Scientist: The target is aminoalkylphosphonate N-acetyltransferase, and the binder is a helical minibinder of 73 residues.

The target sequence, possibly one domain of the enzyme, is: MNSKVEIRKIQKQDLDFVYKAICELENEVLDFEIFEAIFNENISNPKNLYLIAENEIEALGFISFHTQNLLHHCGLVGEIQEFFIHEKYRGQGVGRLLINEIKDFAEENNLKSIEVTTNKKRVENVAKYESLGFTLSHNKFTIYK

The starting binder is: SPSPEEIERLKAFRELLNSAVKYVREGYREGLLTAEEALGFFAFLSYLDANSDADAEAVAAVEEVFAFIDARR

Modelled complex:
Amino acid sequence: MNSKVEIRKIQKQDLDFVYKAICELENEVLDFEIFEAIFNENISNPKNLYLIAENEIEALGFISFHTQNLLHHCGLVGEIQEFFIHEKYRGQGVGRLLINEIKDFAEENNLKSIEVTTNKKRVENVAKYESLGFTLSHNKFTIYK
Amino acid sequence: SPSPEEIERLKAFRELLNSAVKYVREGYREGLLTAEEALGFFAFLSYLDANSDADAEAVAAVEEVFAFIDARR
């Protein structure tokens, strides 16, 4: 039987787990001082929701969710900014547990939508997000600097 | 199901891995590692995390990361 998975709000002690995960996802050694400052600011902002999935041994994954008021929605919308599941625990429902907490937060705060953007090169993410209840509906255009 | 002793051993290994991540990060910031070396160590630590039973060989492999960085000081 697998250890029970708990979902909780992220705390400062989770910084190293998150930092390593994002560096690996981006294939880049991010500036730690800038990363830490942003991390601390974002986890304390009541418009944001940062969650850790964990068992009694280790963190299994995390999700970051930012909200903002948008004129064309005439309301508050939220976007998933980072969504990481440790390789060892993929396919075990951890991601769904994290998404369910985001859905509860969105309902409690009367959000107009929950949104996520995924890199087109990660084609498997489309099916993953659709299985979680998302609809592929928009294109994103980027000017790289 | 893992025994209480195995759970404690796994937790100790997690703490060691977390410490190694911090050490790699600081080594990079101090100029002791290139970006390639730091990313290589992150990938190596992730490999050990996913593919070891936190045994003595895995512990020794993590400790080699500390030793490598210390040798650069």

What is the site like?

Colleague: It is largely acidic. The target presents helical residues including Asp16, Tyr19, Lys20, Cys23, Glu24 and Phe32, with loops at Asn27 to Val29, Glu56 to Glu58 and His86 to Lys88. All structures and binding effects here are computed, and none is measured. Each mutant carries replacements in the binder and is compared with the reference, the best design so far.

Scientist: True or false: p.Leu39Tyr with p.Phe42Tyr would cost the binder some binding.

Colleague: True, binding is predicted to fall. In the reference's second helix, Leu39 rests against target Asn27, Glu28 and Val29, and Phe42 against Tyr19, Lys20, Cys23 and Glu24. The mutant has no reliable placement, so extra bulk or buried hydroxyls are only possible causes.

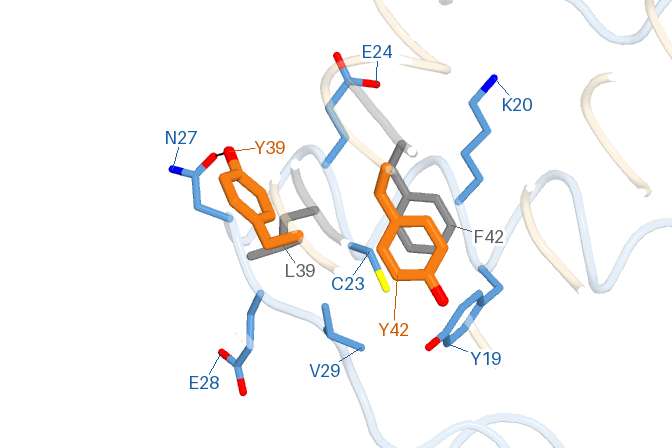
p.Leu39Tyr and p.Phe42Tyr with target Tyr19, Cys23 and Val29; in close-ups, old side chains are gray, new ones orange and target residues blue. Throughout, dashed lines are the polar contacts of just the one model drawn; the text counts only contacts that most of the models share.

Scientist: What's the binding verdict on p.Ala43Arg with p.Asp49Glu?

Colleague: Favorable: stronger predicted binding, making this the reference. In helix two, Ala43 only grazes target Glu24, whereas arginine lies against it and donates hydrogen bonds to its backbone and to Asn27. Glu49 keeps aspartate's hydrogen bond to target His86, and binder Phe42 loses contact with Glu24. Arginine's reach plausibly helps, though the replacements come together.

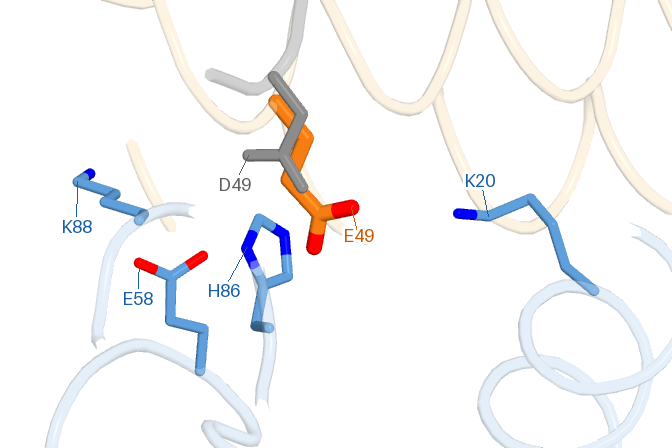
p.Asp49Glu with target Lys20, Glu58, His86 and Lys88.

Scientist: Could p.Asn18Glu with p.Arg25Phe give a tighter hold?

Colleague: No, a looser hold is predicted. In helix one, Asn18 brushes target Asp16, and Arg25 leans on Tyr19 and Phe32. Both replacements make the binder more negative near an acid, which may hurt, but the mutant's position is too uncertain to tell.

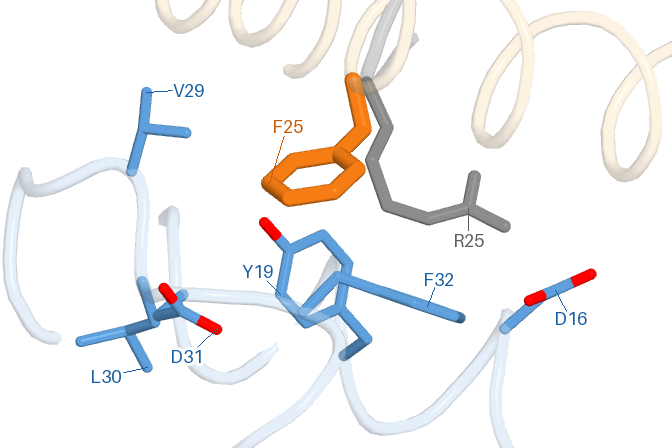
p.Arg25Phe with target Asp16, Tyr19 and Phe32.

Scientist: True or false: p.Asn18Arg with p.Phe42Ile would cost binding.

Colleague: True, and the predicted loss is large. No dependable complex emerges. Branched isoleucine may be unable to cover target Tyr19, Lys20 and Cys23 as the flat ring does, although Arg18 could also contribute.

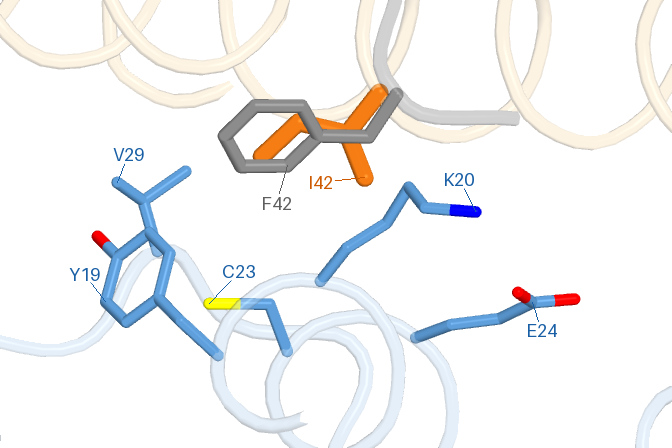
p.Phe42Ile with target Tyr19, Lys20 and Cys23.

Scientist: What's the verdict on p.Leu39Trp with p.Arg43Lys?

Colleague: Unfavorable: much weaker predicted binding, without a trustworthy docking position. Tryptophan may crowd leucine's place by target Cys23 and Val29. Lysine keeps the positive charge but lacks the forked tip that lets arginine bridge target Glu24 and Asn27.

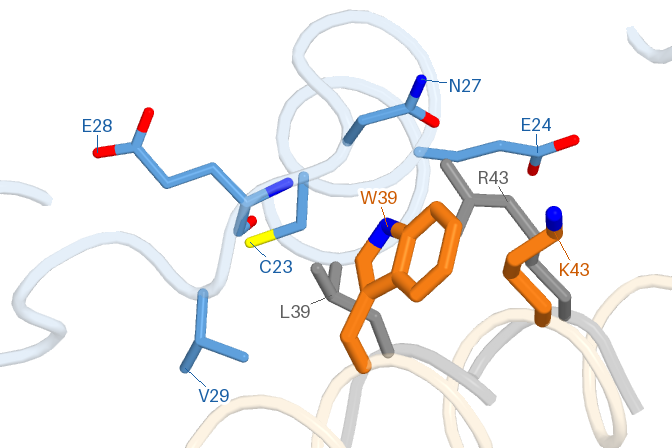
p.Leu39Trp and p.Arg43Lys with target Cys23, Glu24, Asn27 and Val29.

Scientist: Could p.Leu17Gln with p.Ala35Ser tighten the hold?

Colleague: Yes, the modelled hold is tighter, and this becomes the reference. Position 17 has no lasting target contact either way, and Ser35 skims target Val29 as alanine does. Binder Glu49 no longer sits near the like charge of target Glu58, but the replacements' own contacts don't explain the gain.

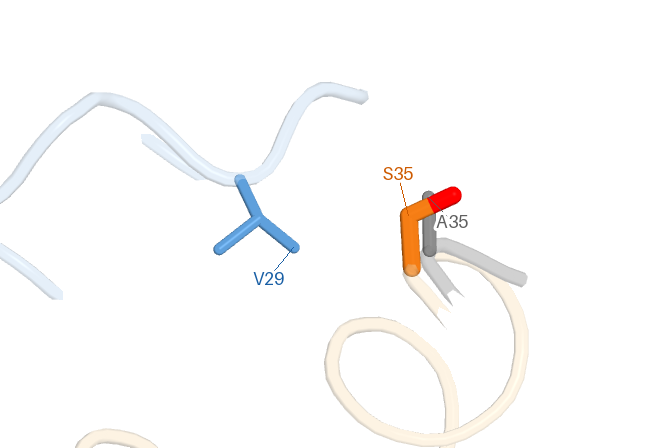
p.Ala35Ser with target Val29.

Scientist: True or false: p.Lys11Arg with p.Val24Ile would cost binding.

Colleague: False; predicted binding improves, and both carry forward. In helix one, Lys11 lies against target Glu56, while arginine hydrogen-bonds to that residue's backbone and touches Ile57. Binder Ile24 has no steady target partner. Binder Leu39, Phe42 and Leu45 also gain contact with target Cys23, Glu24 and Lys20 respectively, suggesting a snugger fit overall.

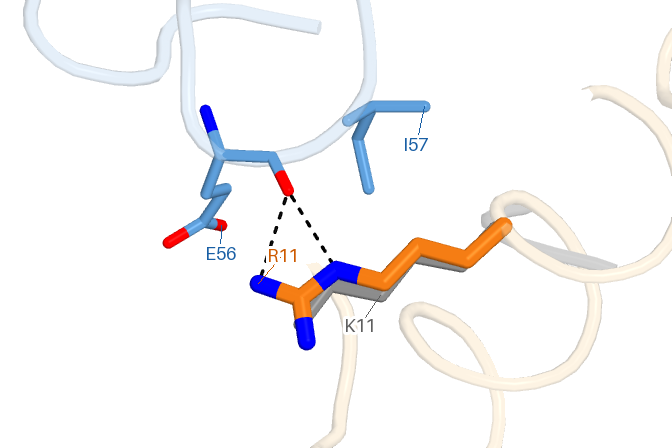
p.Lys11Arg with target Glu56 and Ile57.

Scientist: What's the verdict on p.Ser19Asp with p.Tyr28His?

Colleague: Indifferent: no real change is predicted, so the reference stands. Binder position 19 stays clear of the target, and histidine's smaller ring meets target Val29 as tyrosine's does.

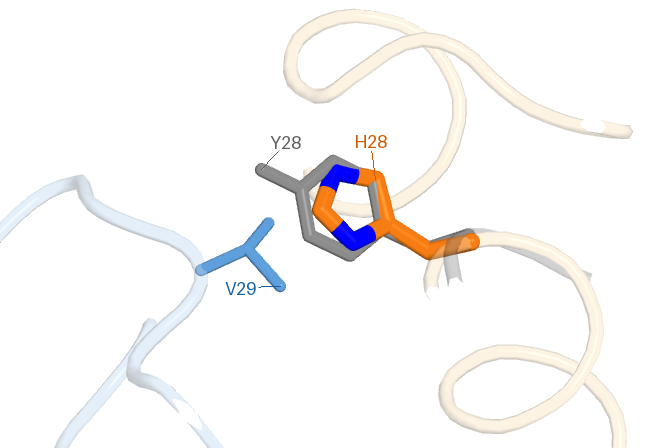
p.Tyr28His with target Val29.

Scientist: Could p.Arg43Asp with p.Ser46Asp give a tighter hold?

Colleague: No, a far looser one is expected. Arg43's hydrogen bonds disappear, and Ser46 no longer bridges target Lys20 and Glu24. Asp46 does form a salt bridge with Lys20 and a hydrogen bond to His86, but binder Glu49 loses its own pairing with Lys20. Both new acids sit near target Glu24, so repulsion probably outweighs the new bonds.

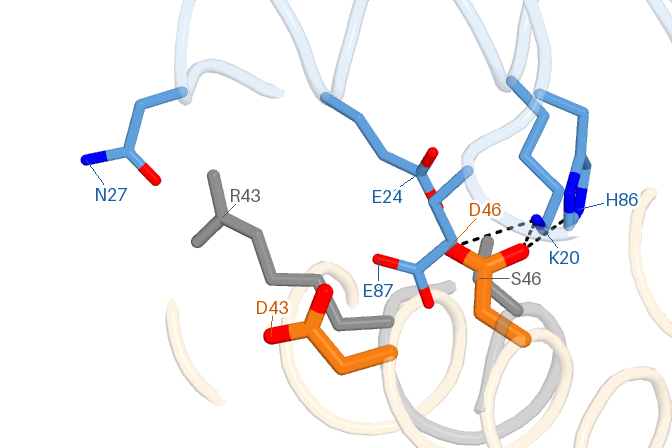
p.Arg43Asp and p.Ser46Asp with target Lys20, Glu24, Asn27 and His86.

Scientist: True or false: p.Glu15Arg, p.Asn18Gln and p.Tyr28His together would cost binding.

Colleague: False; the prediction is a gain, giving a new reference. Positions 15 and 18 make no persistent target contact. His28 keeps the contact with target Val29, and binder Ser35 now settles there too, while Glu49 again nears target Glu58. A more positive binder may suit this acidic site, but direct contacts offer little explanation.

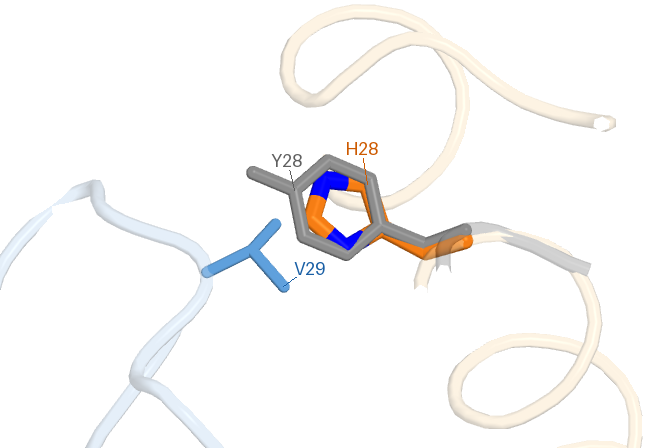
p.Tyr28His with target Val29.

Scientist: What's the verdict on p.Arg25Glu with p.Arg43Ser?

Colleague: Unfavorable: much weaker computed binding. Glu25 still lies against target Tyr19 and Phe32, but arginine's salt bridge to Asp16 is gone. Short Ser43 hardly reaches target Glu24 and loses the hydrogen bonds there and to Asn27. Either loss could matter.

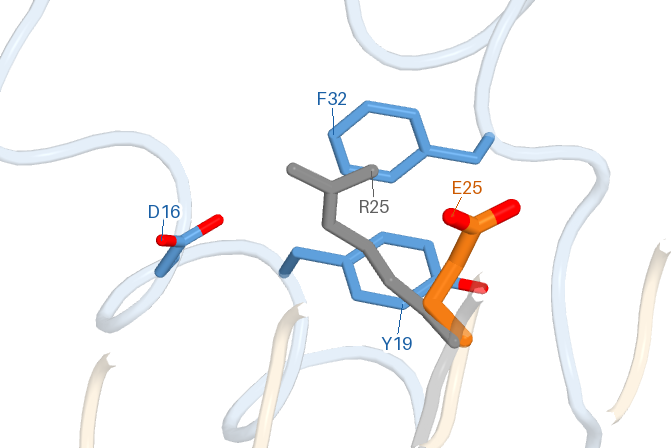
p.Arg25Glu with target Asp16, Tyr19 and Phe32.

Scientist: Could p.Tyr23His with p.Arg29Lys tighten the hold?

Colleague: No, the predicted hold stays similar, and neither is kept. Position 23 has no regular target partner, and lysine gives up only Arg29's glancing contact with target Glu33.

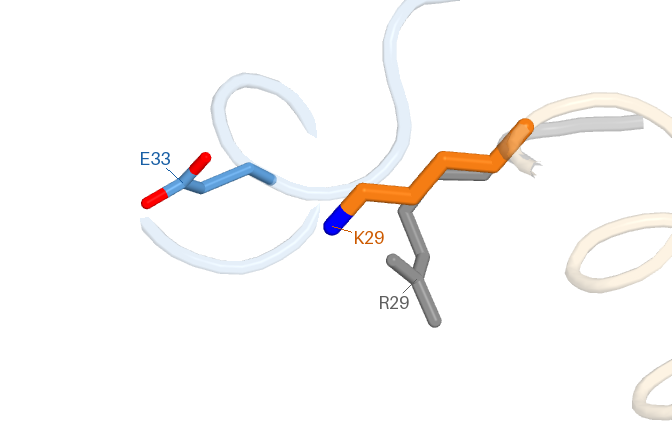
p.Arg29Lys with target Glu33.

Scientist: True or false: p.Leu39Lys with p.Glu49Gln would cost binding.

Colleague: True, the model shows a loss. Gln49 turns an awkward charge pairing with target Glu58 into a hydrogen bond. However, Lys39 loses leucine's contact with target Cys23, and binder Ser35 and Arg43 pack less well. A charged side chain may fit poorly in leucine's place.

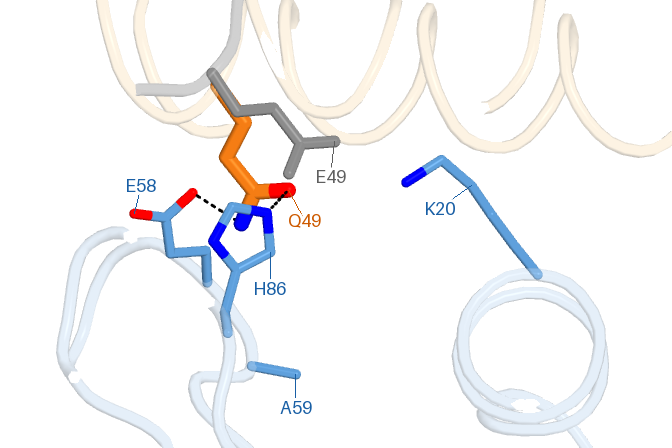
p.Glu49Gln with target Lys20, Glu58 and His86.

Scientist: What's the verdict on p.Arg29Lys with p.Glu64Ala?

Colleague: Indifferent: predicted binding is about level, and the reference stays. Here Lys29 forms a salt bridge with target Glu33, perhaps too exposed to add much. Position 64, in helix three, stays off the interface.

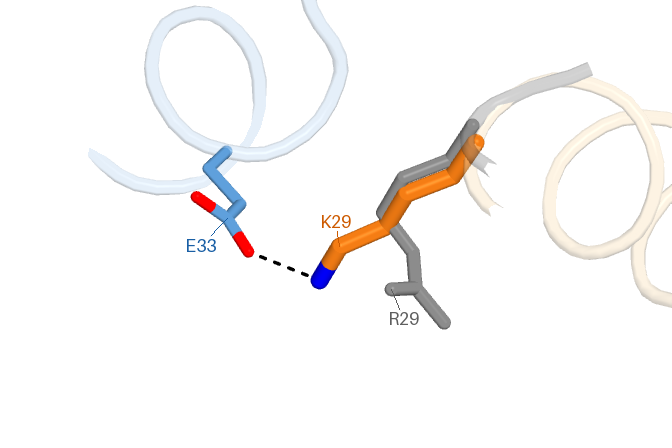
p.Arg29Lys with target Glu33.

Scientist: Could p.Pro2Leu with p.Arg29Lys give a tighter hold?

Colleague: No, the computed hold is similar, leaving the reference unchanged. Near the binder's tip, Pro2 rests on target Met1, whereas leucine just grazes Ile57. Lys29 again pairs with target Glu33 without evident benefit.

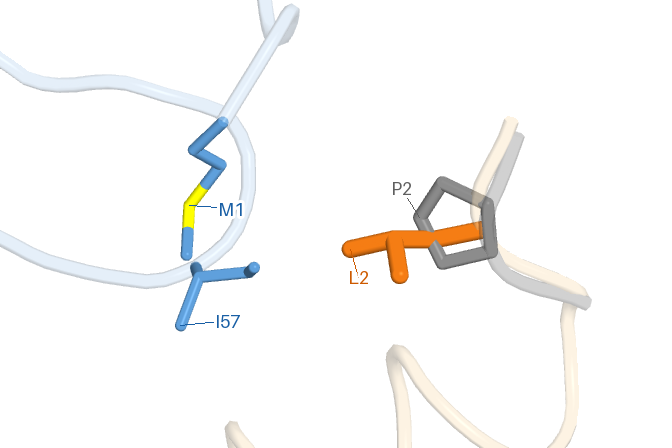
p.Pro2Leu with target Met1 and Ile57.

Scientist: True or false: p.Pro2Leu, p.Tyr23His and p.Glu49Thr together would cost binding.

Colleague: False; predicted binding rises, and this becomes the reference. Leu2 again grazes target Ile57, and His23 has no steady partner. Thr49 gives up glutamate's hydrogen bond to target His86 but still lies against it, keeps a backbone hydrogen bond to Lys88 and removes the like charge beside Glu58. That relief may help, since the other replacements appear in neutral mutants, but Thr49 is never tested alone.

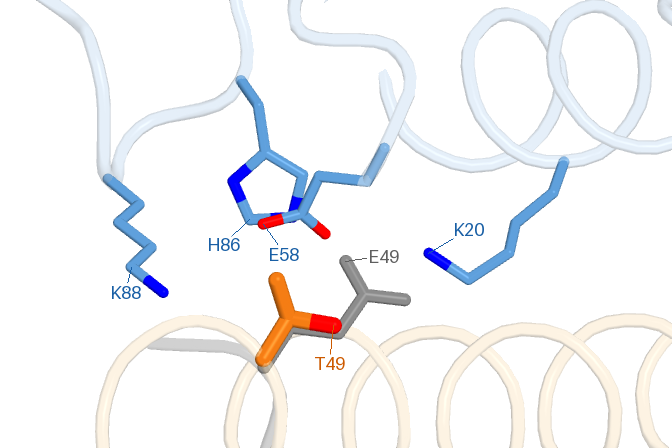
p.Glu49Thr with target Glu58, His86 and Lys88.

Scientist: What's the verdict on p.Phe42Arg with p.Ala50Phe?

Colleague: Unfavorable: far weaker predicted binding, with no convincing bound arrangement. A flexible, charged chain replaces the ring lying beside target Lys20, and a bulky ring replaces the alanine that skims target Glu87 and Lys88. Either might disrupt the fit.

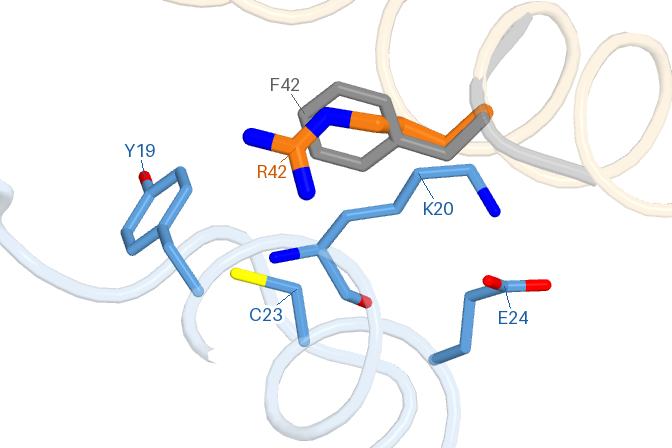
p.Phe42Arg, with the mutant overlaid on the earlier design's pose, beside target Tyr19, Lys20, Cys23 and Glu24.

Scientist: Could p.His28Tyr with p.Val65Ile tighten the hold?

Colleague: No, a similar hold is expected, so the reference remains. Either ring at position 28 sits against target Val29, and position 65, in helix three, makes no lasting target contact.

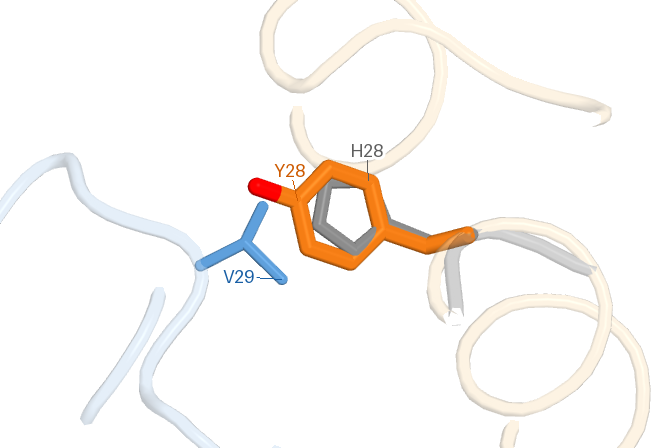
p.His28Tyr with target Val29.

Scientist: Which design is best overall?

Colleague: The mutant that introduces p.Pro2Leu, p.Tyr23His and p.Glu49Thr. It also carries p.Lys11Arg, p.Glu15Arg, p.Leu17Gln, p.Asn18Gln, p.Val24Ile, p.Tyr28His, p.Ala35Ser and p.Ala43Arg. Its predicted binding is far better than the starting binder's, and its interface is modelled with confidence.

Its sequence is: SLSPEEIERLRAFRRLQQSAVKHIREGHREGLLTSEEALGFFRFLSYLTANSDADAEAVAAVEEVFAFIDARR

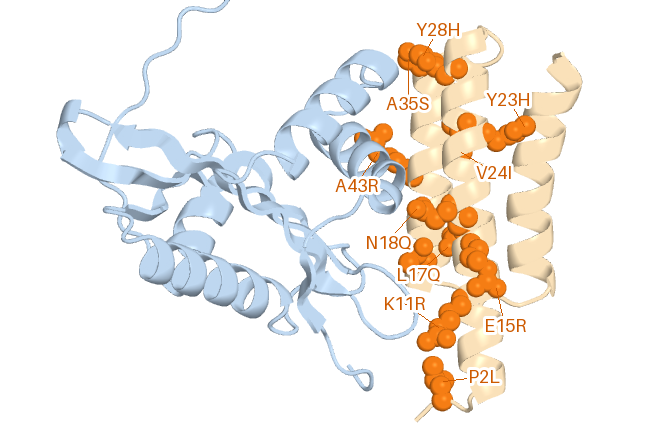
The final complex, with the target pale blue, the binder pale orange and side chains that differ from the start as orange spheres.

Scientist: So what does this target want from a binder?

Colleague: The predictions favor a hydrophobic center flanked by polar contacts. In helix two, that means Leu39 against target Cys23 and the Asn27 to Val29 loop, Phe42 across Tyr19, Lys20, Cys23 and Glu24, and Leu45 on Lys20. Beside them, Arg43 bonds to target Glu24's backbone and Asn27, small neutral Ser46 bridges Lys20 and Glu24, and uncharged Thr49 meets His86 and Lys88.

In helix one, they favor arginines at 11, 14 and 25, engaging target Glu56's backbone, Glu58 and Asp16 respectively. Hydrophobic Ile7, Leu10 and Val21 add packing, while position 28 accepts histidine or tyrosine.

They disfavor larger or charged residues at binder position 39, replacing Phe42, Arg25 or Arg43, and putting acids beside target Glu24. Every mutant combines replacements, so these preferences for individual positions remain inferences.